# Mutating a helical minibinder against flagellar protein FliT

This site on FliT, a flagellar protein from Burkholderiales, posed a problem of mixed chemistry. Small and aliphatic side chains sat among polar ones along a helix, with charged groups at either end. A binder had to cover the nonpolar surface while leaving those charges paired or exposed to water.

Target sequence: MKTWTDDQLADYETALETIGNVIAIASRDIAEEREKSQPDARLIDELLELQKQLNCERRNLRIEDKTAVRKAIEIYGRIVRSGELN

Starting sequence of the 72-residue binder: SQARFEGVIDRLAARLDDLLLEADVEGFAELSREARGYFAEHEGAMSPRLRRRLRAIIQQARIALSGAERRQ

Backbone model:
């Protein structure tokens, strides 16, 4: 028996996917930086830390926390649409 | 069965998570090919939820690869 609405589940899965897309953008930026003749190690470390924080947020996100789910979609959705972390 | 589909998708997701932290371009390309092939072979039998999960894995690998595409 389902304890959540179909819309609640869809929003939760969207939030998880959106966070994952931001993590993937960071992976792109790390790979690009590593290929430079003089990679900026500080930038790479910041991107790795960002990925760790986003993974933690994704792992801890609860379907019943509707505010956090909607915030994740809204905040990270803007980043995904732009394709840039800034 | 859906359980078998889910098991394969879980393995691909775990590999994707490792690749994301490694930023391993060759690994993303390999994962993307495998995931797209599996989707093409089984999409009609998968539940909508499992199809969505697999599409997300494919998209994330594609996003991660887009920097290499720009450099070429």
């Amino acid at each position: 028996m389902k304890t959540w609405t179909d819309d609640q589940l869809a929003d939760y899965e969207t939030a998880l996917e959106t966070i994952g897309n931001v993590i993937a953008i960071a992976s792109r930026d790390i790979a690009e930086e590593r290929e430079k003749s003089q990679p900026d190690a500080r930038l790479i470390d910041e991107l790795l830390e960002l990925q760790k924080q986003l993974n933690c947020e994704r792992r801890n996100l609860r379907i019943e926390d509707k505010t956090a789910v909607r915030k994740a979609i809204e905040i990270y959705g803007r980043i995904v649409r732009s394709g840039e972390l800034n | 069965s859906q359980a078998r589909f889910e098991g394969v998708i879980d393995r691909l997701a775990a590999r994707l998570d490792d690749l994301l932290l490694e930023a391993d371009v060759e690994g993303f390309a390999e994962l993307s090919r495998e995931a797209r092939g599996y989707f093409a072979e089984h999409e009609g039998a998968m539940s909508p939820r499992l199809r969505r999960r697999l599409r997300a894995i494919i998209q994330q690998a594609r996003i991660a690869l887009s920097g290499a595409e720009r450099r070429q």

In the starting model, the binder's third helix followed the target from E13 to E35, while its first helix and the adjoining loop met target residues including I23, S27, Q51 and R58. All structures, and all judgments of whether a mutation strengthened, weakened or preserved binding, were computed rather than measured. Each mutant was made from the best binder so far, called the parent sequence, and compared with it.

## Q60I

Q60I seemed, in the prediction, to hurt binding badly. In the parent sequence, this third-helix glutamine lay against target G20, N21 and A24, whereas the mutant could not be placed reliably on FliT. A flexible, polar side chain may have suited that backbone-rich surface better than one branched close to its own backbone. Glutamine was kept.

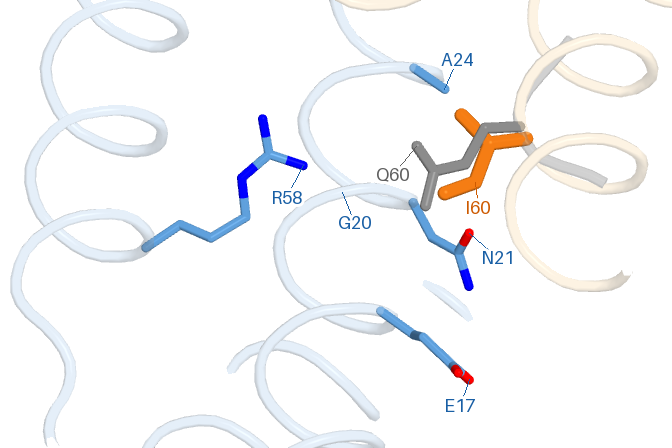
Q60I laid onto the earlier design's pose, with the old side chain gray, the new one orange and target E17, G20, N21, A24 and R58 blue. Here and below, any dashes link polar atoms that lie close in one sampled model; a bond that most other predictions lack is treated as absent in the text.

## A64L

With A64L made, recognition of the target was predicted to deteriorate sharply. The third-helix alanine had only grazed target A24, S27 and R28. Leucine offered more nonpolar surface, but no dependable complex emerged, so there were no new contacts to explain the loss. The starting design remained the parent sequence.

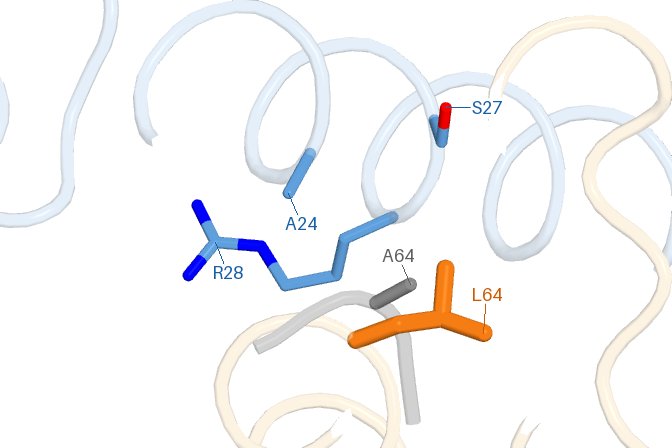
A64L beside target A24, S27 and R28.

## I63M

The I63M mutant was modelled as binding the target far worse. Isoleucine on the third helix had nestled against target N21, A24 and I25, and with methionine the binder's placement became uncertain. Both residues are hydrophobic, which suggested that isoleucine's compact, branched shape mattered. The mutation was dropped.

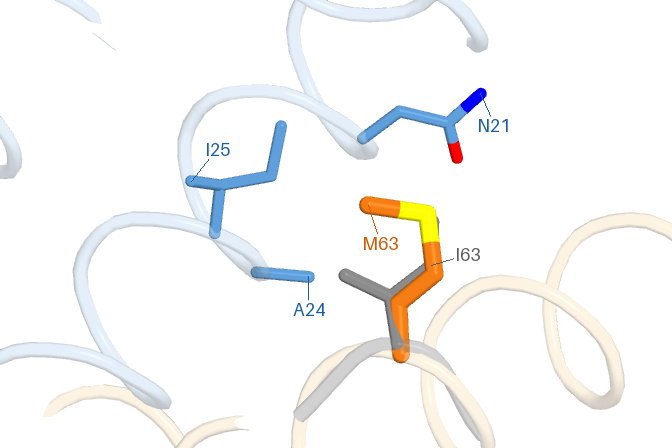
I63M laid onto the earlier design's pose, with target N21, A24 and I25.

## A64F

A64F made the binder engage the target far better in the calculation. Where alanine had hardly reached FliT, phenylalanine rested on target S27, R28 and A31. The ring probably buried the small side chains and the hydrocarbon stretch of the arginine, outweighing the loss of packing between binder L21 and target Q51 and between binder A23 and target S27. This mutant became the parent sequence.

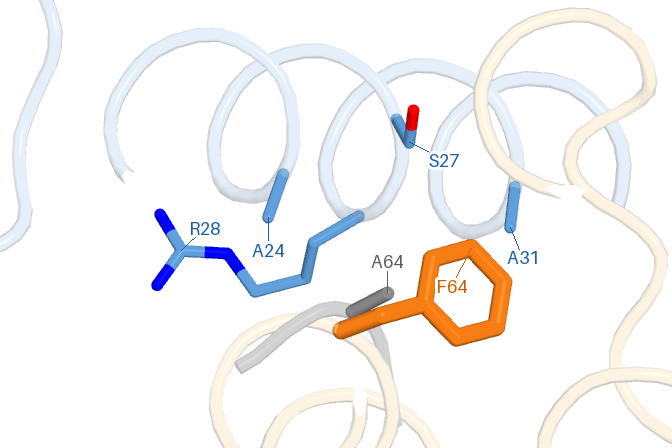
A64F with target A24, S27, R28 and A31.

## E22Q

Predicted binding after E22Q was far weaker. The glutamate at the end of the first helix had formed a backbone hydrogen bond with target R34, which glutamine only brushed. Farther away, binder R52 lost its salt bridge to target E13, while binder R49 gained packing there. An amide can preserve backbone bonding in principle, so the negative charge may have helped position the binder near the arginine. E22 stayed.

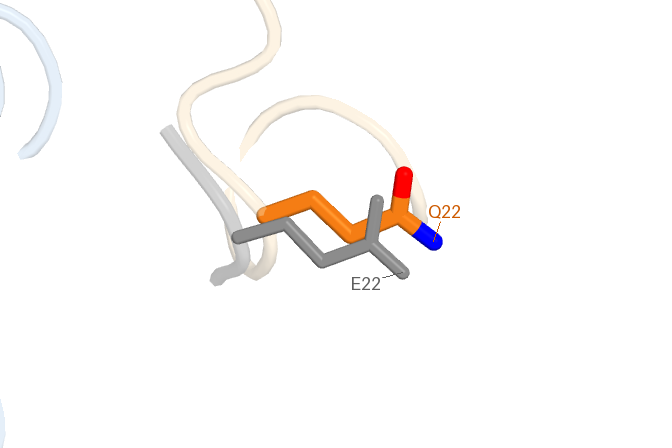
E22Q, with no target residue close enough to be drawn.

## I63F

I63F appeared to do severe harm to computed binding. Isoleucine's fit against target N21, A24 and I25 gave way to a complex too uncertain to interpret. Together with I63M, this suggested that the patch accommodated neither a longer flexible chain nor a bulky ring. Isoleucine was retained.

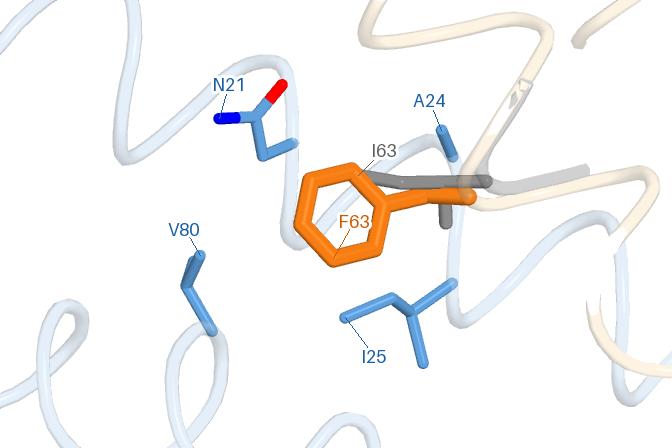
I63F with target N21, A24, I25 and V80.

## F28M

Once F28M was made, recognition of the target was expected to improve. This second-helix phenylalanine had touched target S27 in the starting design, but had no lasting target contact in the parent sequence, and neither did methionine. Binder L20, however, gained packing on target S27. The benefit may therefore have been indirect, arising from how the binder's helices settled together. The parent sequence became A64F+F28M.

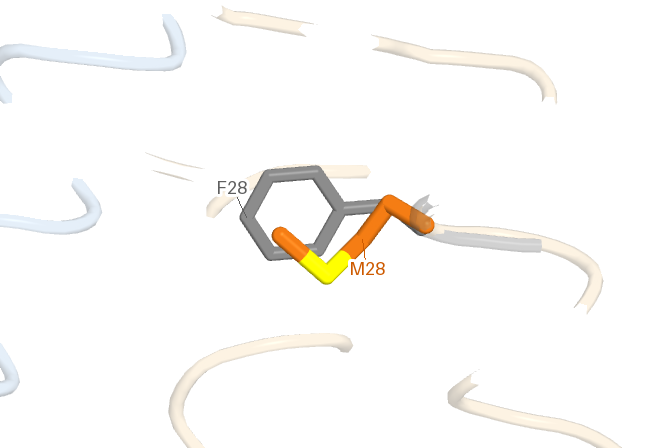
F28M, with no target residue near enough to show.

## S66Q

As for S66Q, it was predicted to bind the target about as well as the parent sequence. The third-helix serine had skimmed target R28, and glutamine made no persistent contact despite its greater reach. That marginal touch apparently contributed little, and the mutation was not carried forward.

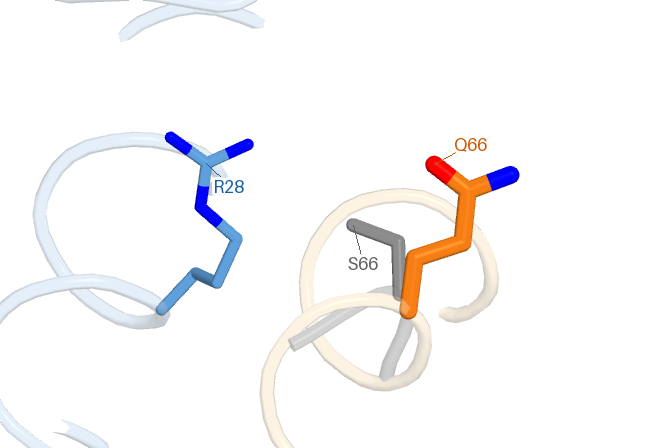
S66Q near target R28.

## L20V

L20V left the binder with poorer modelled binding. The first-helix leucine had covered target I23, A24 and S27 and made backbone hydrogen bonds with S27 and Q51. Valine kept only the bond to S27, presumably being too short to fill the same space. Binder Q60 also lost its packing on target A24, and a new hydrogen bond from binder S66 to target R28 did not compensate. Leucine stayed.

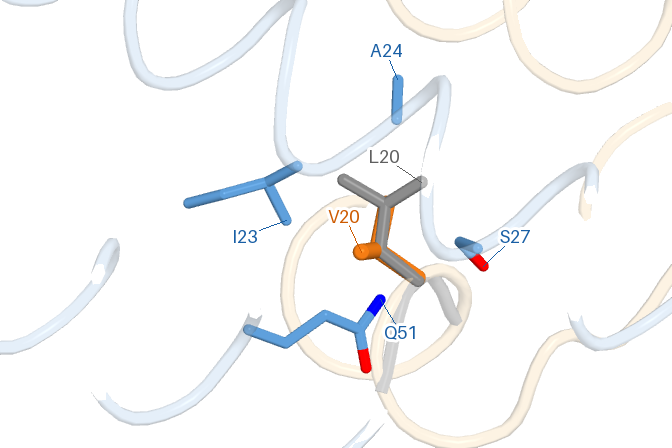
L20V with target I23, A24, S27 and Q51.

## R71K

Computed binding after R71K was about the same. Arginine, near the end of the third helix, had lightly touched target E32 and E35, while lysine formed a salt bridge with E35. An ion pair at an exposed edge competes with water, which may explain why it brought no clear gain. The parent sequence was unchanged.

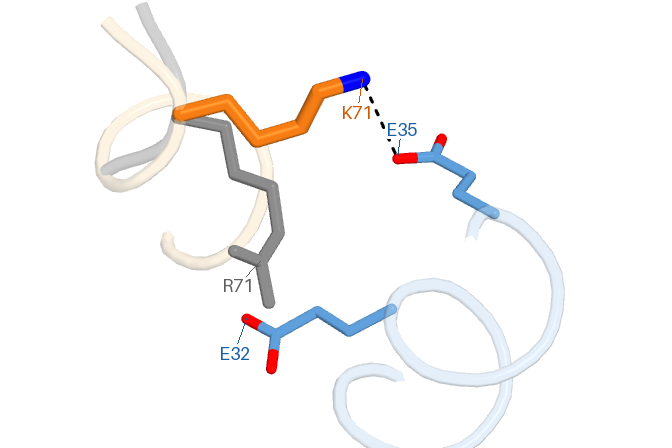
R71K beside target E32 and E35.

## D17E

D17E seemed not to matter for predicted binding. The first-helix aspartate had formed a salt bridge with target R58. Glutamate carried the same charge on a longer chain but found no stable partner on FliT, suggesting that the bridge was dispensable. D17 was left in place.

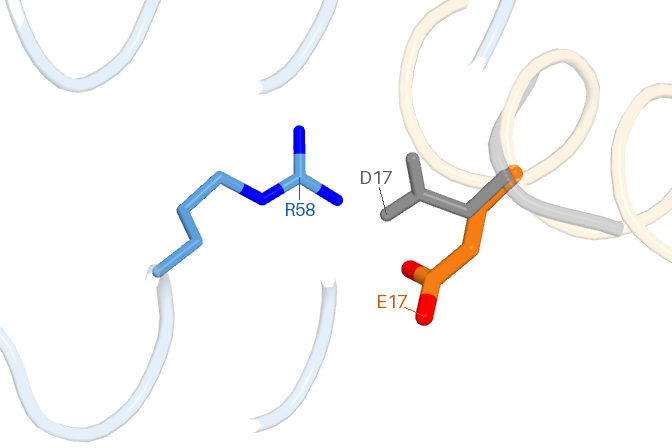
D17E near target R58.

## F64I

With F64I in place, recognition of the target was predicted to decline. Isoleucine still lay against target S27 and R28 but lost the ring's contact with A31. Shorter reach, branching next to the helix backbone, or both could have been responsible. Phenylalanine was kept.

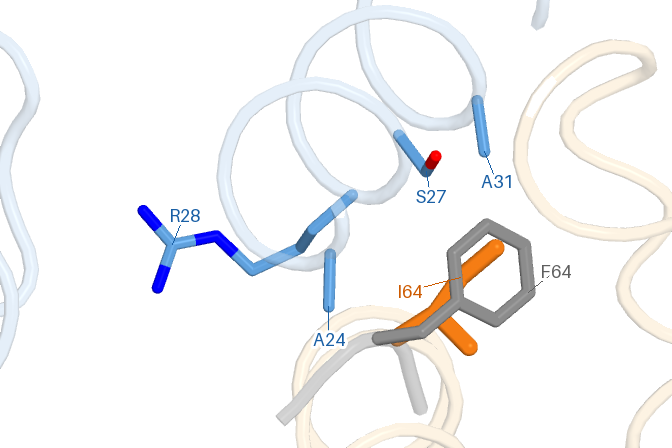
F64I with target A24, S27, R28 and A31.

## R70P

The R70P mutant bound the target about the same, according to the calculation. This third-helix arginine had paired with target E32 while sitting close to the like charge of target R28. Proline had no sustained contact, so the lost attraction and relieved repulsion may have cancelled. Its tendency to break helices probably mattered little so near the chain's end. The mutation was not adopted.

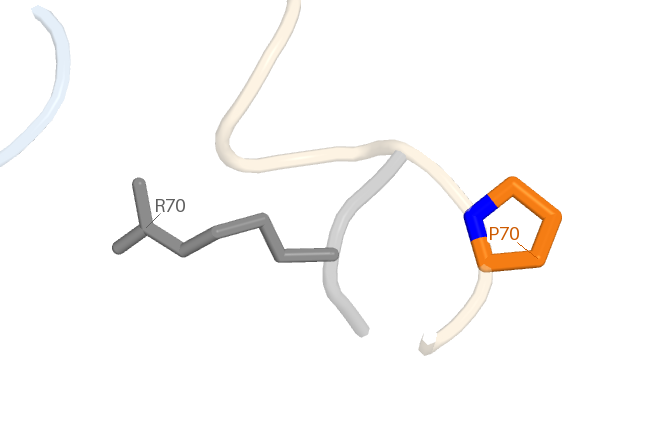
R70P with the old binder laid onto the new pose and no target residue close enough to be drawn.

## F64L

F64L made no appreciable difference to expected binding, and the parent sequence kept F64. Like isoleucine, leucine packed against target S27 and R28 without A31, so losing A31 could not alone explain F64I. Leucine's more distant branch point may have fitted the helix better. The earlier, poorly performing A64L mutant differed from this one only in having phenylalanine at binder position 28, suggesting that leucine's fit depended on that background.

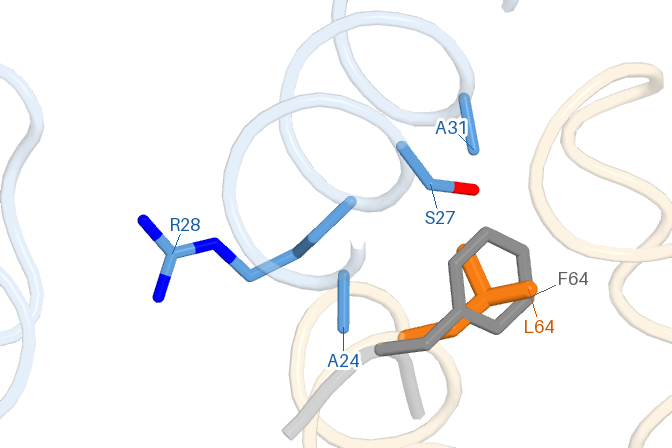
F64L with target A24, S27, R28 and A31.

## L21I

Modelled binding after L21I was essentially unchanged. Both isomers made only glancing contact from the first helix to target L48 and Q51, so their shapes probably faced little constraint from FliT. A salt bridge appeared between binder R71 and target E35 without evident benefit. L21 remained.

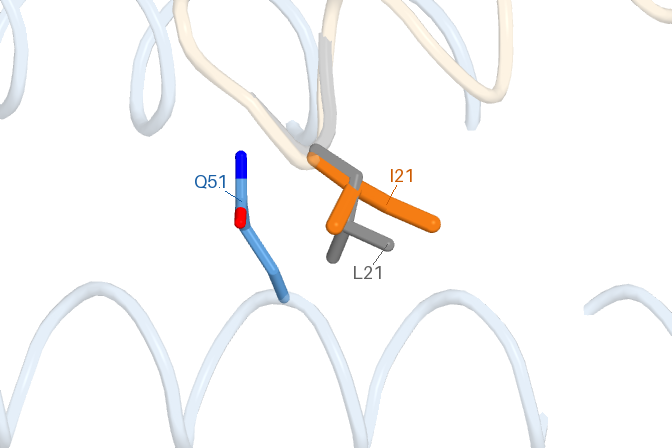
L21I near target Q51.

## R52L

R52L appeared to damage predicted binding heavily. The third-helix arginine had formed salt bridges with target E13 and E17, hydrogen-bonded to T14 and lain along E17. The mutant adopted a different pose, with leucine against target L50, Y76, I79 and L85. Those hydrophobic contacts were no substitute, and the arginine's polar network had probably helped fix the binder's position. The mutation was rejected.

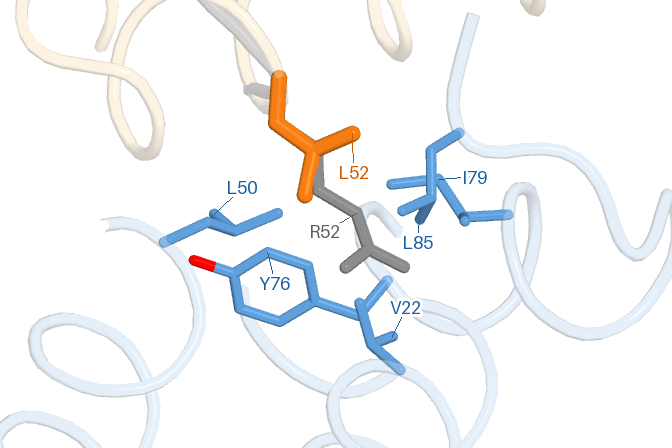
R52L with the old binder laid onto the new pose, showing target V22, L50, Y76, I79 and L85.

## R36E

When R36E was made, recognition of the target was expected to continue much as before. Neither residue at this second-helix position kept contact with FliT, which plausibly explained why even a charge reversal was tolerated. The parent sequence stood.

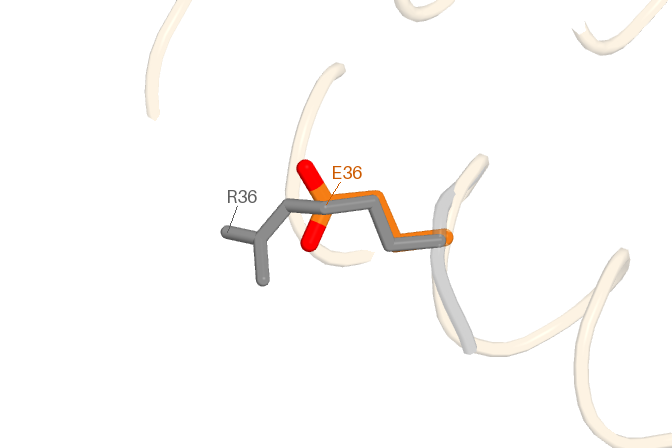
R36E, with no target residue within drawing distance.

## R71Y

For R71Y, the prediction was roughly equal binding to the target. Tyrosine leaned on target E32, replacing arginine's faint contacts with E32 and E35. As with lysine, a more definite contact at the tip of the third helix seemed to add little, and arginine was retained.

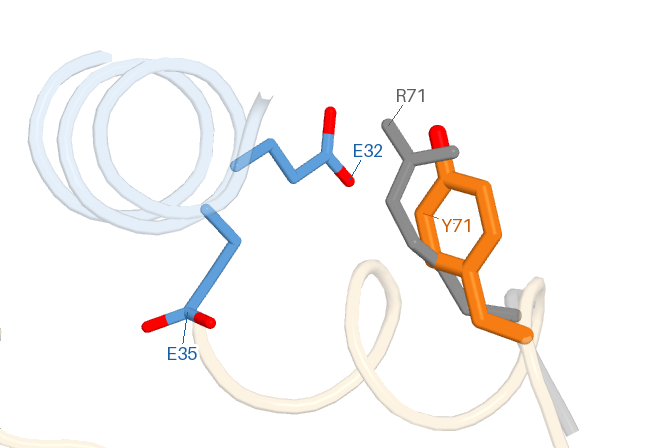
R71Y beside target E32 and E35.

## F64Y

F64Y made the binder's computed binding far worse. Tyrosine covered target S27, R28 and A31, as phenylalanine had. However, binder E22 lost its backbone hydrogen bond with target R34, and binder A23 in the loop lost its packing on target I30 and A31. A new salt bridge from binder R71 to target E35 did not offset this. The added hydroxyl may have been costly to bury or may have displaced the loop. F64 stayed.

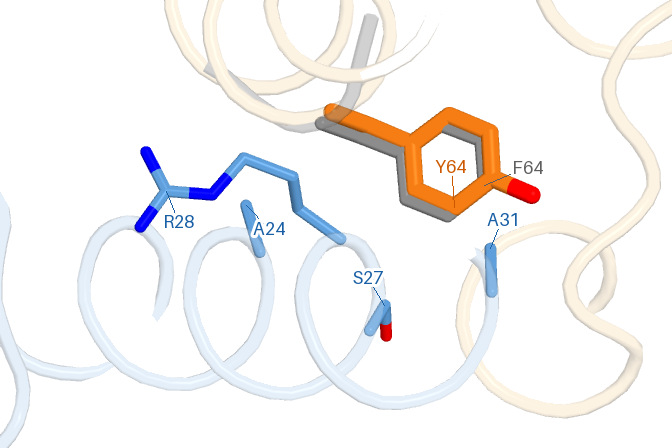
F64Y with target A24, S27, R28 and A31.

## The final sequence and what FliT asks of a binder

The best design was F28M+A64F, which had a confidently modelled interface and was predicted to bind far better than the start.

Final sequence: SQARFEGVIDRLAARLDDLLLEADVEGMAELSREARGYFAEHEGAMSPRLRRRLRAIIQQARIFLSGAERRQ

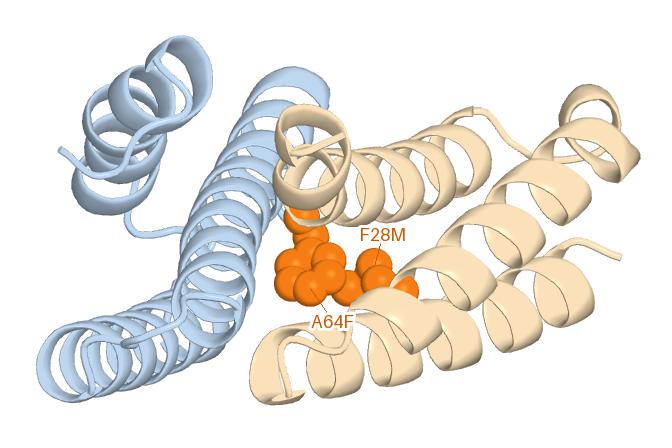
The whole final complex, with the target pale blue, the binder pale orange and side chains that differ from the start as orange spheres.

The predictions favored a closely fitted nonpolar center: binder L20 over target I23, A24 and S27, binder I63 against target N21, A24 and I25, and binder F64 across target S27, R28 and A31. Methionine was preferred at binder position 28, apparently for indirect reasons, and in its presence leucine could stand in for F64. Around this center they favored polar residues: binder Q60 over target G20, N21 and A24, positively charged binder R52 at target E13 and E17, and acidic binder E22 near target R34.

The substitutions tried at binder positions 17, 21, 36, 66, 70 and 71 mattered little, even when salt bridges came or went. The predictions argued against shortening binder L20 to valine, neutralizing E22, making R52 or Q60 aliphatic, replacing I63 with methionine or phenylalanine, and putting isoleucine or tyrosine at position 64. Overall, they favored nonpolar side chains of particular shapes, held in position by well-placed polar contacts.